# Fitting a nanobody to a DjlA N-terminal domain protein

The starting design is a 114-residue nanobody that sits against a largely helical surface of its target, a co-chaperone DjlA N-terminal domain-containing protein from Archangiaceae.

Target sequence: MTPSAEDRFNTEIIKLLLQVAWSDRQLTHAEHLVIFGLGRSWNVPEADLQSLLGALKAGGPLPEPDLAILRTRPDDVLEAARALAVSDGSFADSEKALIDRIKGMLSIP

Starting design: QVQLVESGGGLVQVGGSLRLSCVVSGSSFNDRTMGWYRQAPGKRREMVADIYSDGDTDYAGSVKGRFTISRDNAKKTSYLQMNNVKPEDTGVYYCRLGRFLPYWGQGTQVTVSS

A model of the two together, with the target as the first chain:
């Protein structure tokens, strides 16, 4: 099955969430599982999820999100970030900070 | 409190038309994706149409060319115009607000009869 444009958009969201959540502190194993679980529920192609997980396990750099794609629908990106914040209590208290950081990365006010 | 109120369901003849409406309250609307999904008996809920905040649309292949999703931001309302309906369009139609953190309506029954 060829990935749709929506599938590519959702893959880039997962890349962004991993980057943003990682930048302030090292994520726990449980926190990684939450982000990958969201990716599965959002139908991110399994090949993409396995590639990202492999990079994470290897300790190597995670691929950069394609911000140009994400900027086409910034409100959807912010909604995805809110979904992360409500999925796990460890992210809930940082929702505002997560949203503000993403706004900065996407260059929106 | 977010509420989605669907209306317009009912019985329609094969080849006929029906318009579904979904009125949203208790949430911002203009920056949200709206969608319509359906579930036939014994089947999984499937996407029918999405309309994004910028007005772009996306359709399931089975309804493309027959159904049209639209939105009226002033009325906080999403519409699904169903034309040339077929028996396989029978099911419960659900309105969806949001894409990644969705709210769902209660569903409205559409039954296509010959």
């Amino acid at each position: 099955m060829t990935p749709s444009a929506e599938d590519r958009f959702n893959t880039e969201i997962i890349k962004l969430l991993l980057q943003v959540a990682w930048s302030d502190r090292q994520l726990t194993h449980a926190e990684h599982l939450v982000i990958f679980g969201l990716g599965r529920s959002w139908n991110v192609p399994e090949a993409d999820l396995q590639s990202l997980l492999g990079a994470l396990k290897a300790g190597g750099p995670l691929p950069e999100p394609d911000l140009a794609i994400l900027r086409t629908r910034p409100d959807d990106v912010l909604e995805a970030a809110r979904a992360l914040a409500v999925s796990d209590g460890s992210f809930a208290d940082s929702e505002k900070a997560l949203i503000d950081r993403i706004k900065g990365m996407l260059s929106i006010p | 409190q977010v509420q989605l109120v669907e209306s317009g369901g009912g019985l329609v003849q094969v080849g006929g038309s029906l318009r579904l409406s979904c009125v949203v309250s208790g949430s911002s609307f203009n920056d949200r994706t709206m969608g319509w999904y359906r579930q036939a008996p014994g089947k999984r809920r499937e996407m029918v149409a999405d309309i994004y905040s910028d007005g772009d649309t996306d359709y399931a292949g089975s309804v493309k060319g027959r159904f049209t999703i639209s939105r009226d931001n002033a009325k906080k309302t999403s519409y699904l115009q169903m034309n040339n309906v077929k028996p396989e369009d029978t099911g419960v139609y659900y309105c969806r607000l949001g894409r990644f953190l969705p709210y769902w309506g209660q569903g409205t029954q559409v039954t296509v009869s010959s």

All structures and binding effects here are computed, and only experiments could confirm them. Numbering is sequential along each chain, not by an antibody scheme.

The binder's third binding loop, CDR3, lays Arg99, Phe100 and Leu101 across a mix of acidic and nonpolar residues, and the backbone of each hydrogen-bonds to target Glu79. CDR1 meets target Asp75 and Asp76, while CDR2 lies near target Arg73 and Glu6.

## The CDR3 loop

Trial 1 puts aspartate in place of both Leu101 and Pro102. The leucine rests against target Glu79, Arg82 and Ala83, and the proline grazes Glu79. Does this pair strengthen or weaken the modelled complex?

Result: Weakens it greatly. No reliable binding arrangement emerges. Two new negative charges probably repel target Glu79, and a nonpolar contact is removed as well.

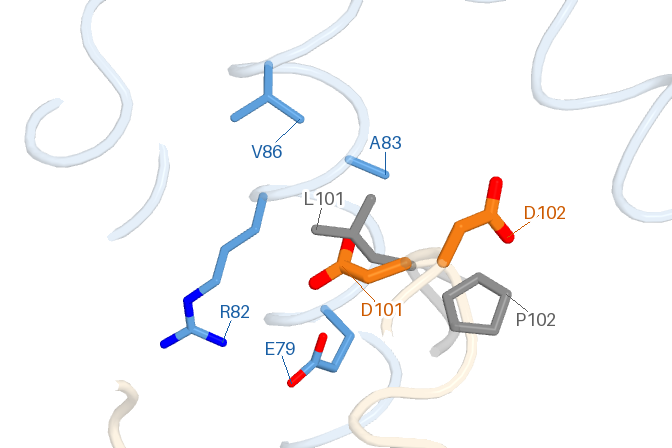
Aspartate in place of Leu101 and Pro102 near target Glu79, Arg82 and Ala83, with old side chains gray, new ones orange and target residues blue. In every panel, a dashed line is a polar contact in that particular model; some don't hold up in repeat predictions, and the text doesn't count them.

Trial 2 puts glutamate in place of Arg99 and arginine in place of Leu101. Arg99 forms salt bridges with target Glu6 and Asp76, while Leu101 touches target Arg82. Is predicted binding up, down or flat?

Result: Down sharply. The binder's placement becomes uncertain. Each new side chain would face a like charge, so either could be responsible.

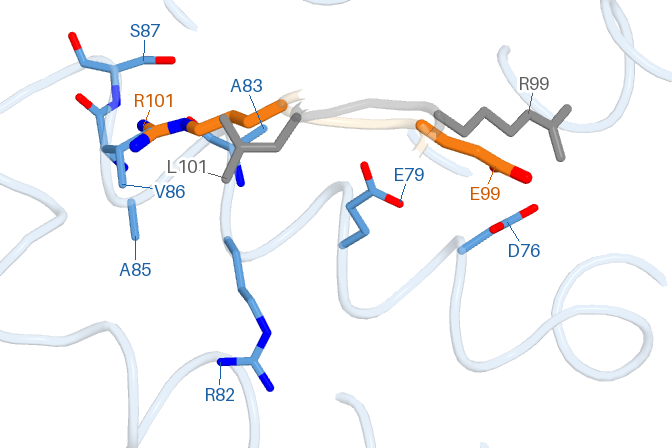
Glutamate in place of Arg99 and arginine in place of Leu101, overlaid on the earlier pose near target Asp76, Glu79 and Arg82.

Trial 3 puts leucine in place of Phe100, which nestles among target Phe9, Asn10, Ile13, Trp42, Asp76, Glu79 and Ala80. Would the modelled complex be more or less stable?

Result: Much less stable. The variant has no dependable fit. Leucine is also hydrophobic, but probably cannot fill this pocket as a broad, flat ring does.

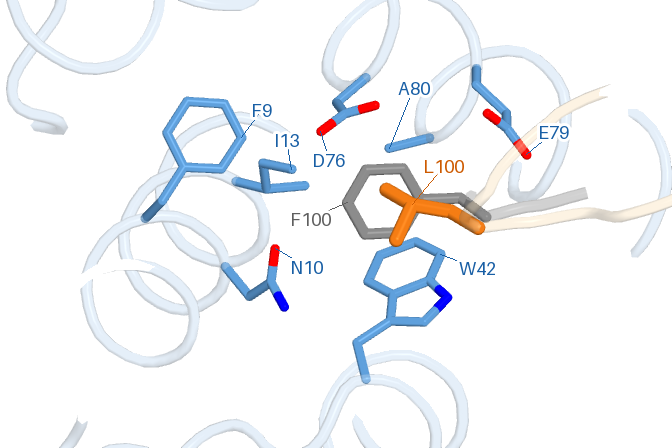
Leucine in place of Phe100 among target Phe9, Ile13, Trp42 and Ala80.

Trial 4 puts phenylalanine in place of Arg99 and serine in place of Pro102. Besides its salt bridges, the arginine hydrogen-bonds to target Asn10, while the proline only brushes target Glu79. Is this variant predicted to bind more strongly?

Result: No, it appears to bind far more weakly. Its contacts are unresolved. Losing a positive charge between two target acids is a plausible cause, though serine may also loosen the loop.

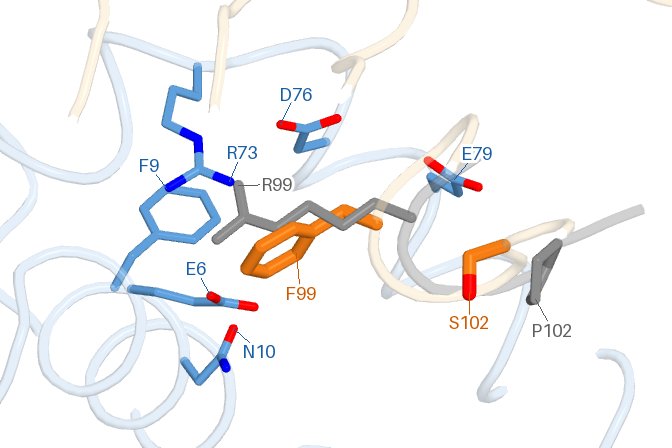
Phenylalanine in place of Arg99 and serine in place of Pro102 near target Glu6, Asp76 and Glu79.

Trial 5 puts tryptophan in place of Phe100, in the pocket lined by target Ile13, Trp42 and Ala80. What happens to complex formation?

Result: It is predicted to be strongly disfavoured. No convincing arrangement appears. The double ring may be too bulky, suggesting that aromatic character alone is not enough.

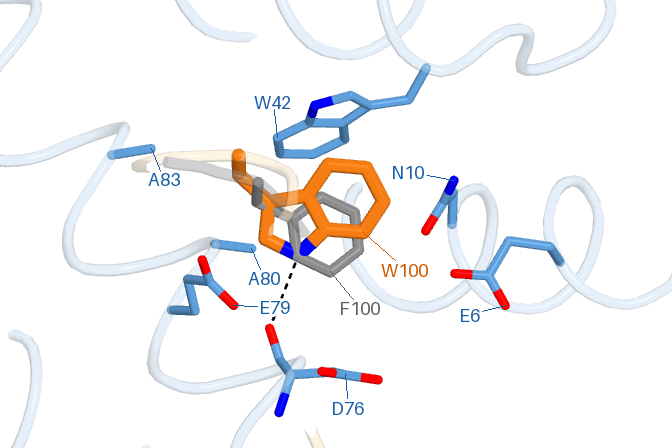
Tryptophan in place of Phe100 beside target Asn10, Trp42 and Ala80.

## The edges near target Asp75 and Glu79

Trial 6 puts glutamate in place of Asp31 and arginine in place of Gly98. The aspartate touches the similarly charged target Asp75, and the glycine just reaches target Glu79. Do these changes strengthen or weaken the modelled complex?

Result: Weaken it greatly. The binder cannot be placed reliably. Glutamate presumably preserves the repulsion, while arginine may crowd the loop.

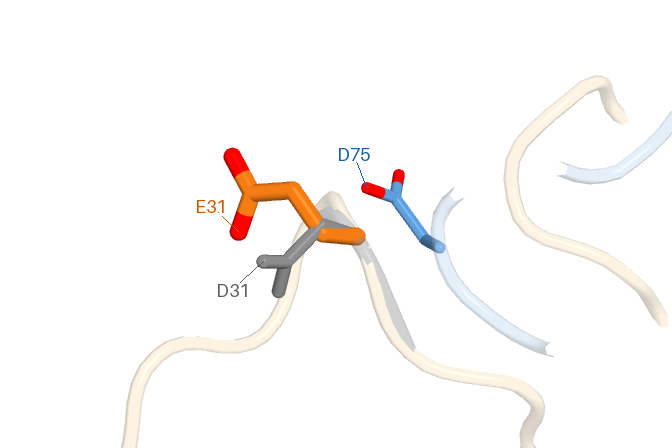
Glutamate in place of Asp31, overlaid on the earlier pose beside target Asp75.

Trial 7 makes a single change, valine in place of Gly98, at the fringe of target Glu79. Is predicted binding up, down or flat?

Result: Down. The new contacts are uncertain. Glycine takes little room and permits unusual backbone angles, and the loop may need either property.

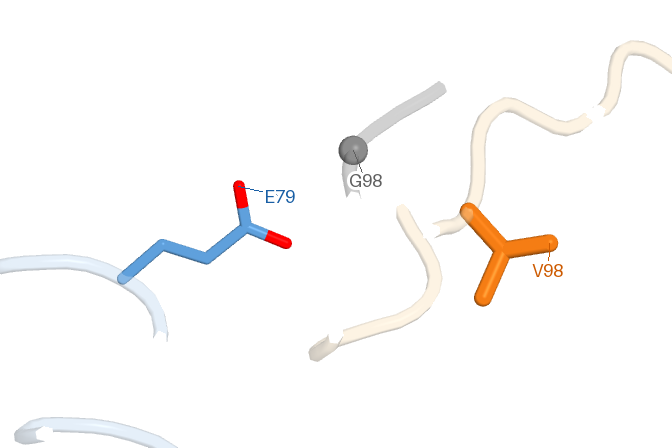
Valine in place of Gly98 near target Glu79.

Trial 8 puts threonine in place of Asp31, which lies against target Asp75, and leucine in place of Pro102, which skims target Glu79. Would the modelled complex be more or less stable?

Result: More stable. Both changes carry forward into the best design so far. Thr31 still touches target Asp75, while Leu102 makes no lasting contact. Binder Arg32 now meets target Glu79, binder Asp50 and Asp58 no longer sit close to target Glu6, and binder Thr33 loses its hydrogen bond to target Asp76. Reduced repulsion is a likely explanation, but neither change can be credited alone.

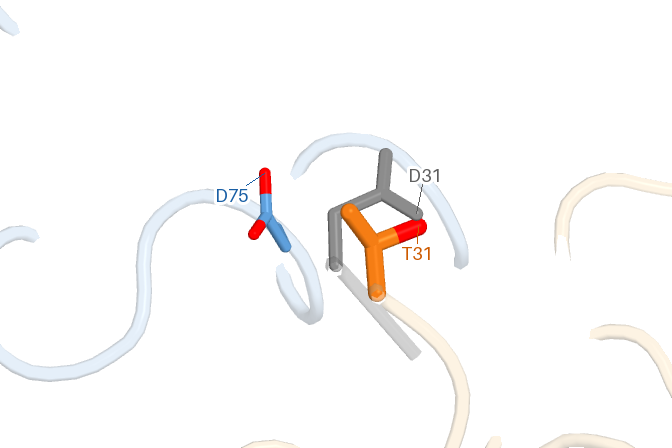
Threonine in place of Asp31 beside target Asp75.

## Around target Arg73

Trial 9 puts leucine in place of Tyr52, which leans on target Arg73. Is this variant predicted to bind more strongly than the best design so far?

Result: No, it appears to bind far more weakly. No trustworthy fit is found. A short, branched, wholly nonpolar side chain may suit this charged neighbourhood poorly.

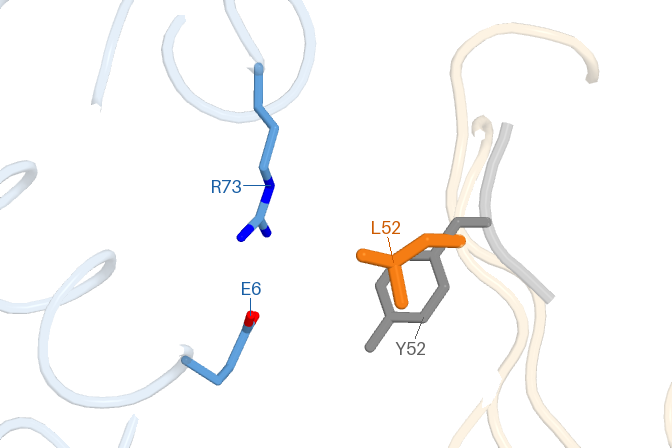
Leucine in place of Tyr52 near target Glu6 and Arg73.

Trial 10 puts tyrosine in place of Phe100, which fills its pocket and now makes backbone hydrogen bonds with target Trp42 and Glu79. What happens to complex formation?

Result: It is predicted to be favoured, and Tyr100 is kept. Tyrosine retains most pocket contacts and adds hydrogen bonds to target Asn10 and Arg73. It no longer touches target Phe9, and binder Tyr52 and Asp54 lose contact with target Arg73. The ring probably preserves the fit while its hydroxyl satisfies nearby polar groups.

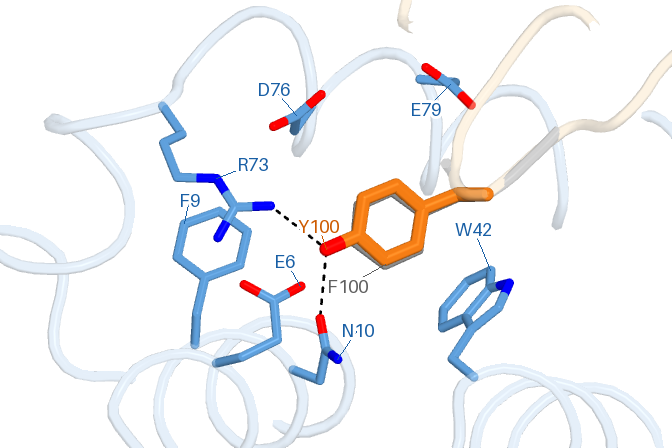
Tyrosine in place of Phe100 among target Asn10, Trp42 and Arg73.

## CDR1 and CDR3 along the target helices

Trial 11 puts arginine in place of Thr31 and glutamate in place of Arg32. The threonine touches target Asp75, and Arg32 forms a salt bridge with target Glu79. Does this pair strengthen or weaken the modelled complex?

Result: Weakens it greatly. The binder's position is unclear. Turning a salt bridge into a meeting of two acids is a likely cost, although Arg31 may contribute.

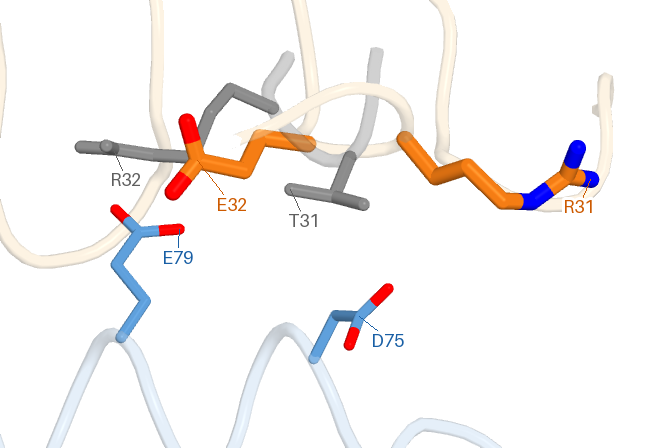
Arginine in place of Thr31 and glutamate in place of Arg32 near target Asp75 and Glu79.

Trial 12 puts phenylalanine in place of Thr31, next to target Asp75, and tyrosine in place of Leu101, which now rests on target Arg82, Ala83 and Val86. Is predicted binding up, down or flat?

Result: Down sharply. Phe31 hardly reaches target Asp75. Tyr101 covers the leucine's patch but loses the backbone hydrogen bond to target Glu79. Binder Tyr100 gains contact with target Phe9 and loses its backbone bond to target Trp42. One or both new rings may push the loops out of position.

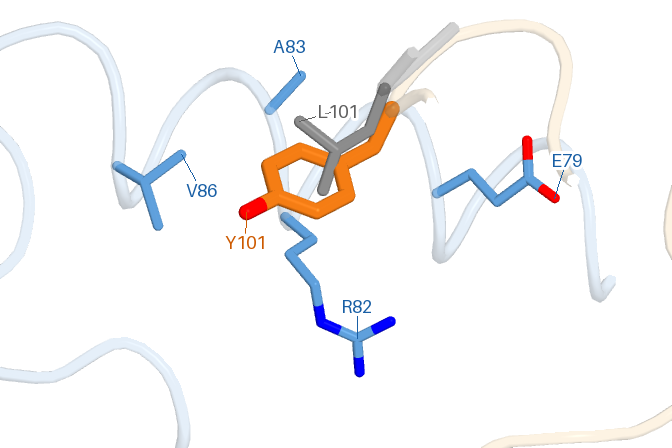
Tyrosine in place of Leu101 against target Glu79, Arg82, Ala83 and Val86.

Trial 13 puts aspartate in place of both Thr31, beside target Asp75, and Leu101, over target Ala83 and Val86. Would the modelled complex be more or less stable?

Result: Much less stable. No clear arrangement remains. The pair probably restores repulsion at target Asp75 and sets a charge on a partly nonpolar patch.

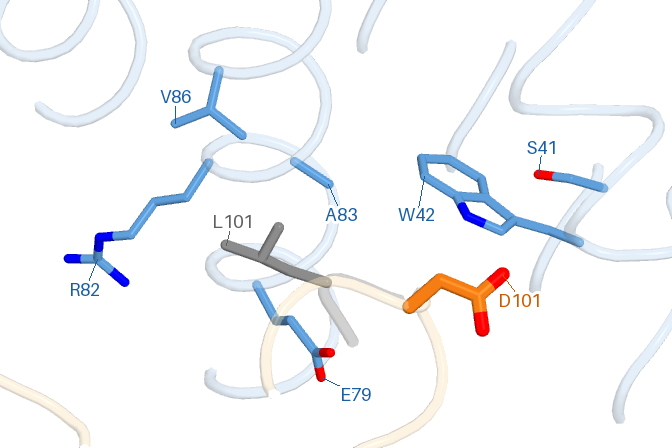
Aspartate in place of Leu101 near target Glu79, Arg82, Ala83 and Val86.

Trial 14 puts arginine in place of Thr31, which contacts target Asp75, and phenylalanine in place of Tyr100, which hydrogen-bonds to target Asn10 and Arg73. Is this variant predicted to bind more strongly?

Result: No, it appears to bind far more weakly. Arg31 forms a salt bridge with target Asp75, and binder Tyr52, Asp54 and Asp56 engage target Arg73. However, position 100 loses the hydroxyl's hydrogen bonds and its backbone bond to target Trp42. Trial 10 suggests that removing the hydroxyl explains part of the loss. Extra salt bridges do not guarantee a better prediction.

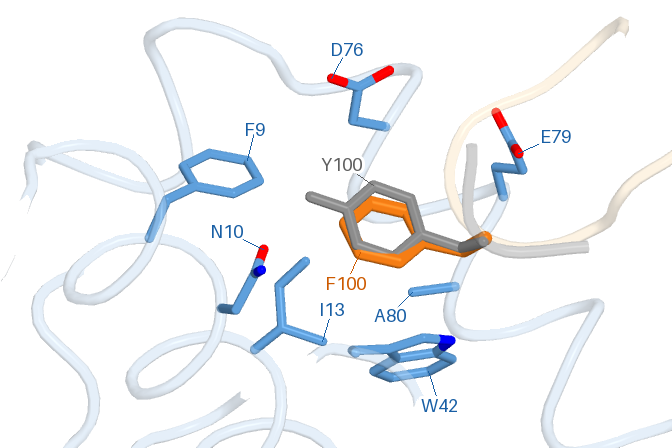
Phenylalanine in place of Tyr100 among target Phe9, Asn10, Ile13 and Trp42.

Trial 15 puts asparagine in place of Thr31, against target Asp75, and lysine in place of Arg99, which pairs with target Glu6. What happens to complex formation?

Result: It is predicted to be disfavoured. Both new residues keep those contacts, binder Thr33 bonds to target Asp76, and binder Tyr52 touches target Glu6. Yet binder Tyr100 no longer presses against target Asn10 and Ile13, and loses its backbone bond to target Trp42. Either change may disturb how the ring sits.

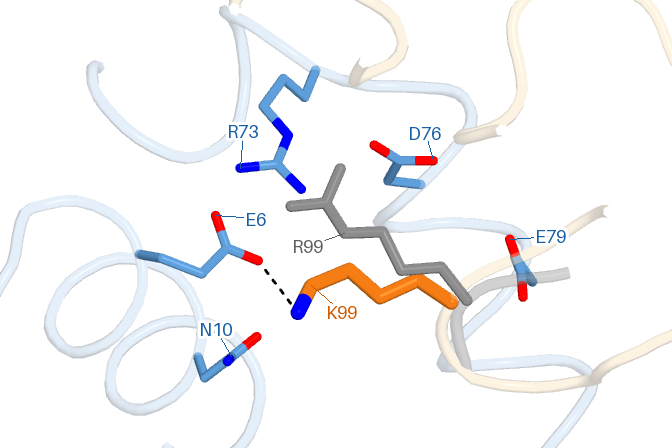
Lysine in place of Arg99 near target Glu6, Arg73 and Glu79.

## CDR1 and CDR2

Trial 16 puts isoleucine in place of Met34 and arginine in place of Tyr52. Neither old residue consistently touches the target in the best design so far. Do these changes strengthen or weaken the modelled complex?

Result: Strengthen it, and both are kept. Ile34 makes no steady contact, and Arg52 sits near the like charge of target Arg73. These contacts do not explain the gain, and either change could be responsible.

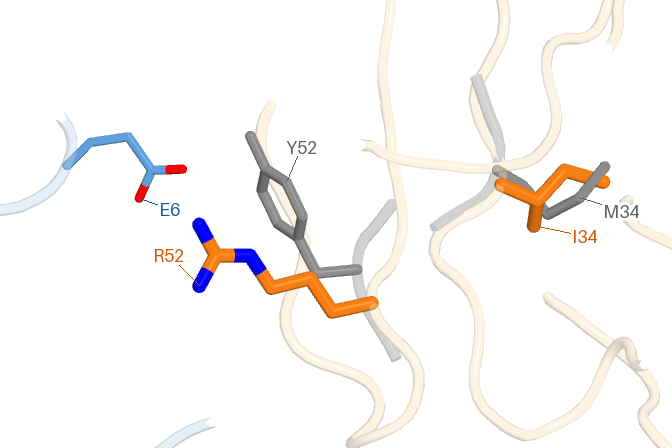
Arginine in place of Tyr52 and isoleucine in place of Met34, shown with target Glu6.

## The whole interface

The best design overall comes from trial 16. It carries Thr31, Ile34, Arg52, Tyr100 and Leu102, has a confidently modelled interface, and is predicted to bind far better than the starting design.

Final design: QVQLVESGGGLVQVGGSLRLSCVVSGSSFNTRTIGWYRQAPGKRREMVADIRSDGDTDYAGSVKGRFTISRDNAKKTSYLQMNNVKPEDTGVYYCRLGRYLLYWGQGTQVTVSS

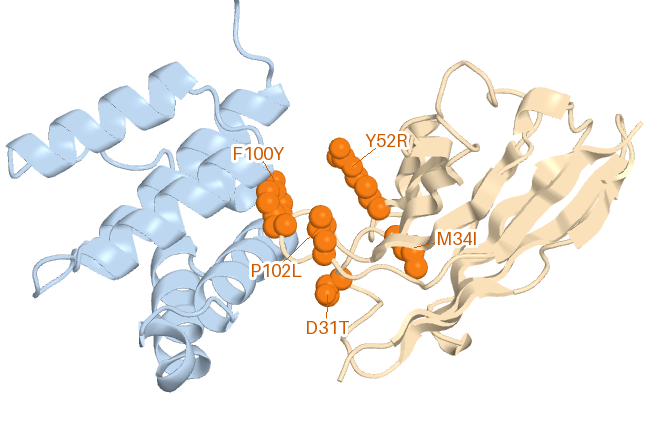
The final complex, with the target pale blue, the binder pale orange and side chains that differ from the start as orange spheres.

The predictions favour an interface carried by binder positions 99 to 101, with their backbone bonded to target Glu79. They prefer arginine at 99, paired with target Glu6, and leucine at 101, over target Arg82, Ala83 and Val86, although replacements at these two positions were only tried alongside other changes. The clearest preference is tyrosine at 100, which fills the pocket by target Ile13 and Trp42 and bonds to target Asn10 and Arg73. Phenylalanine comes second, with leucine and tryptophan far behind.

Around this core, the favoured binder has a small, neutral threonine at 31, arginine at 32 and glycine at 98. Leu102 is supported only together with Thr31, and Ile34 and Arg52 only as a pair. The predictions argue against leucine at 52, acidic side chains facing the target's acids, and changes that gain outlying contacts while unseating the central tyrosine.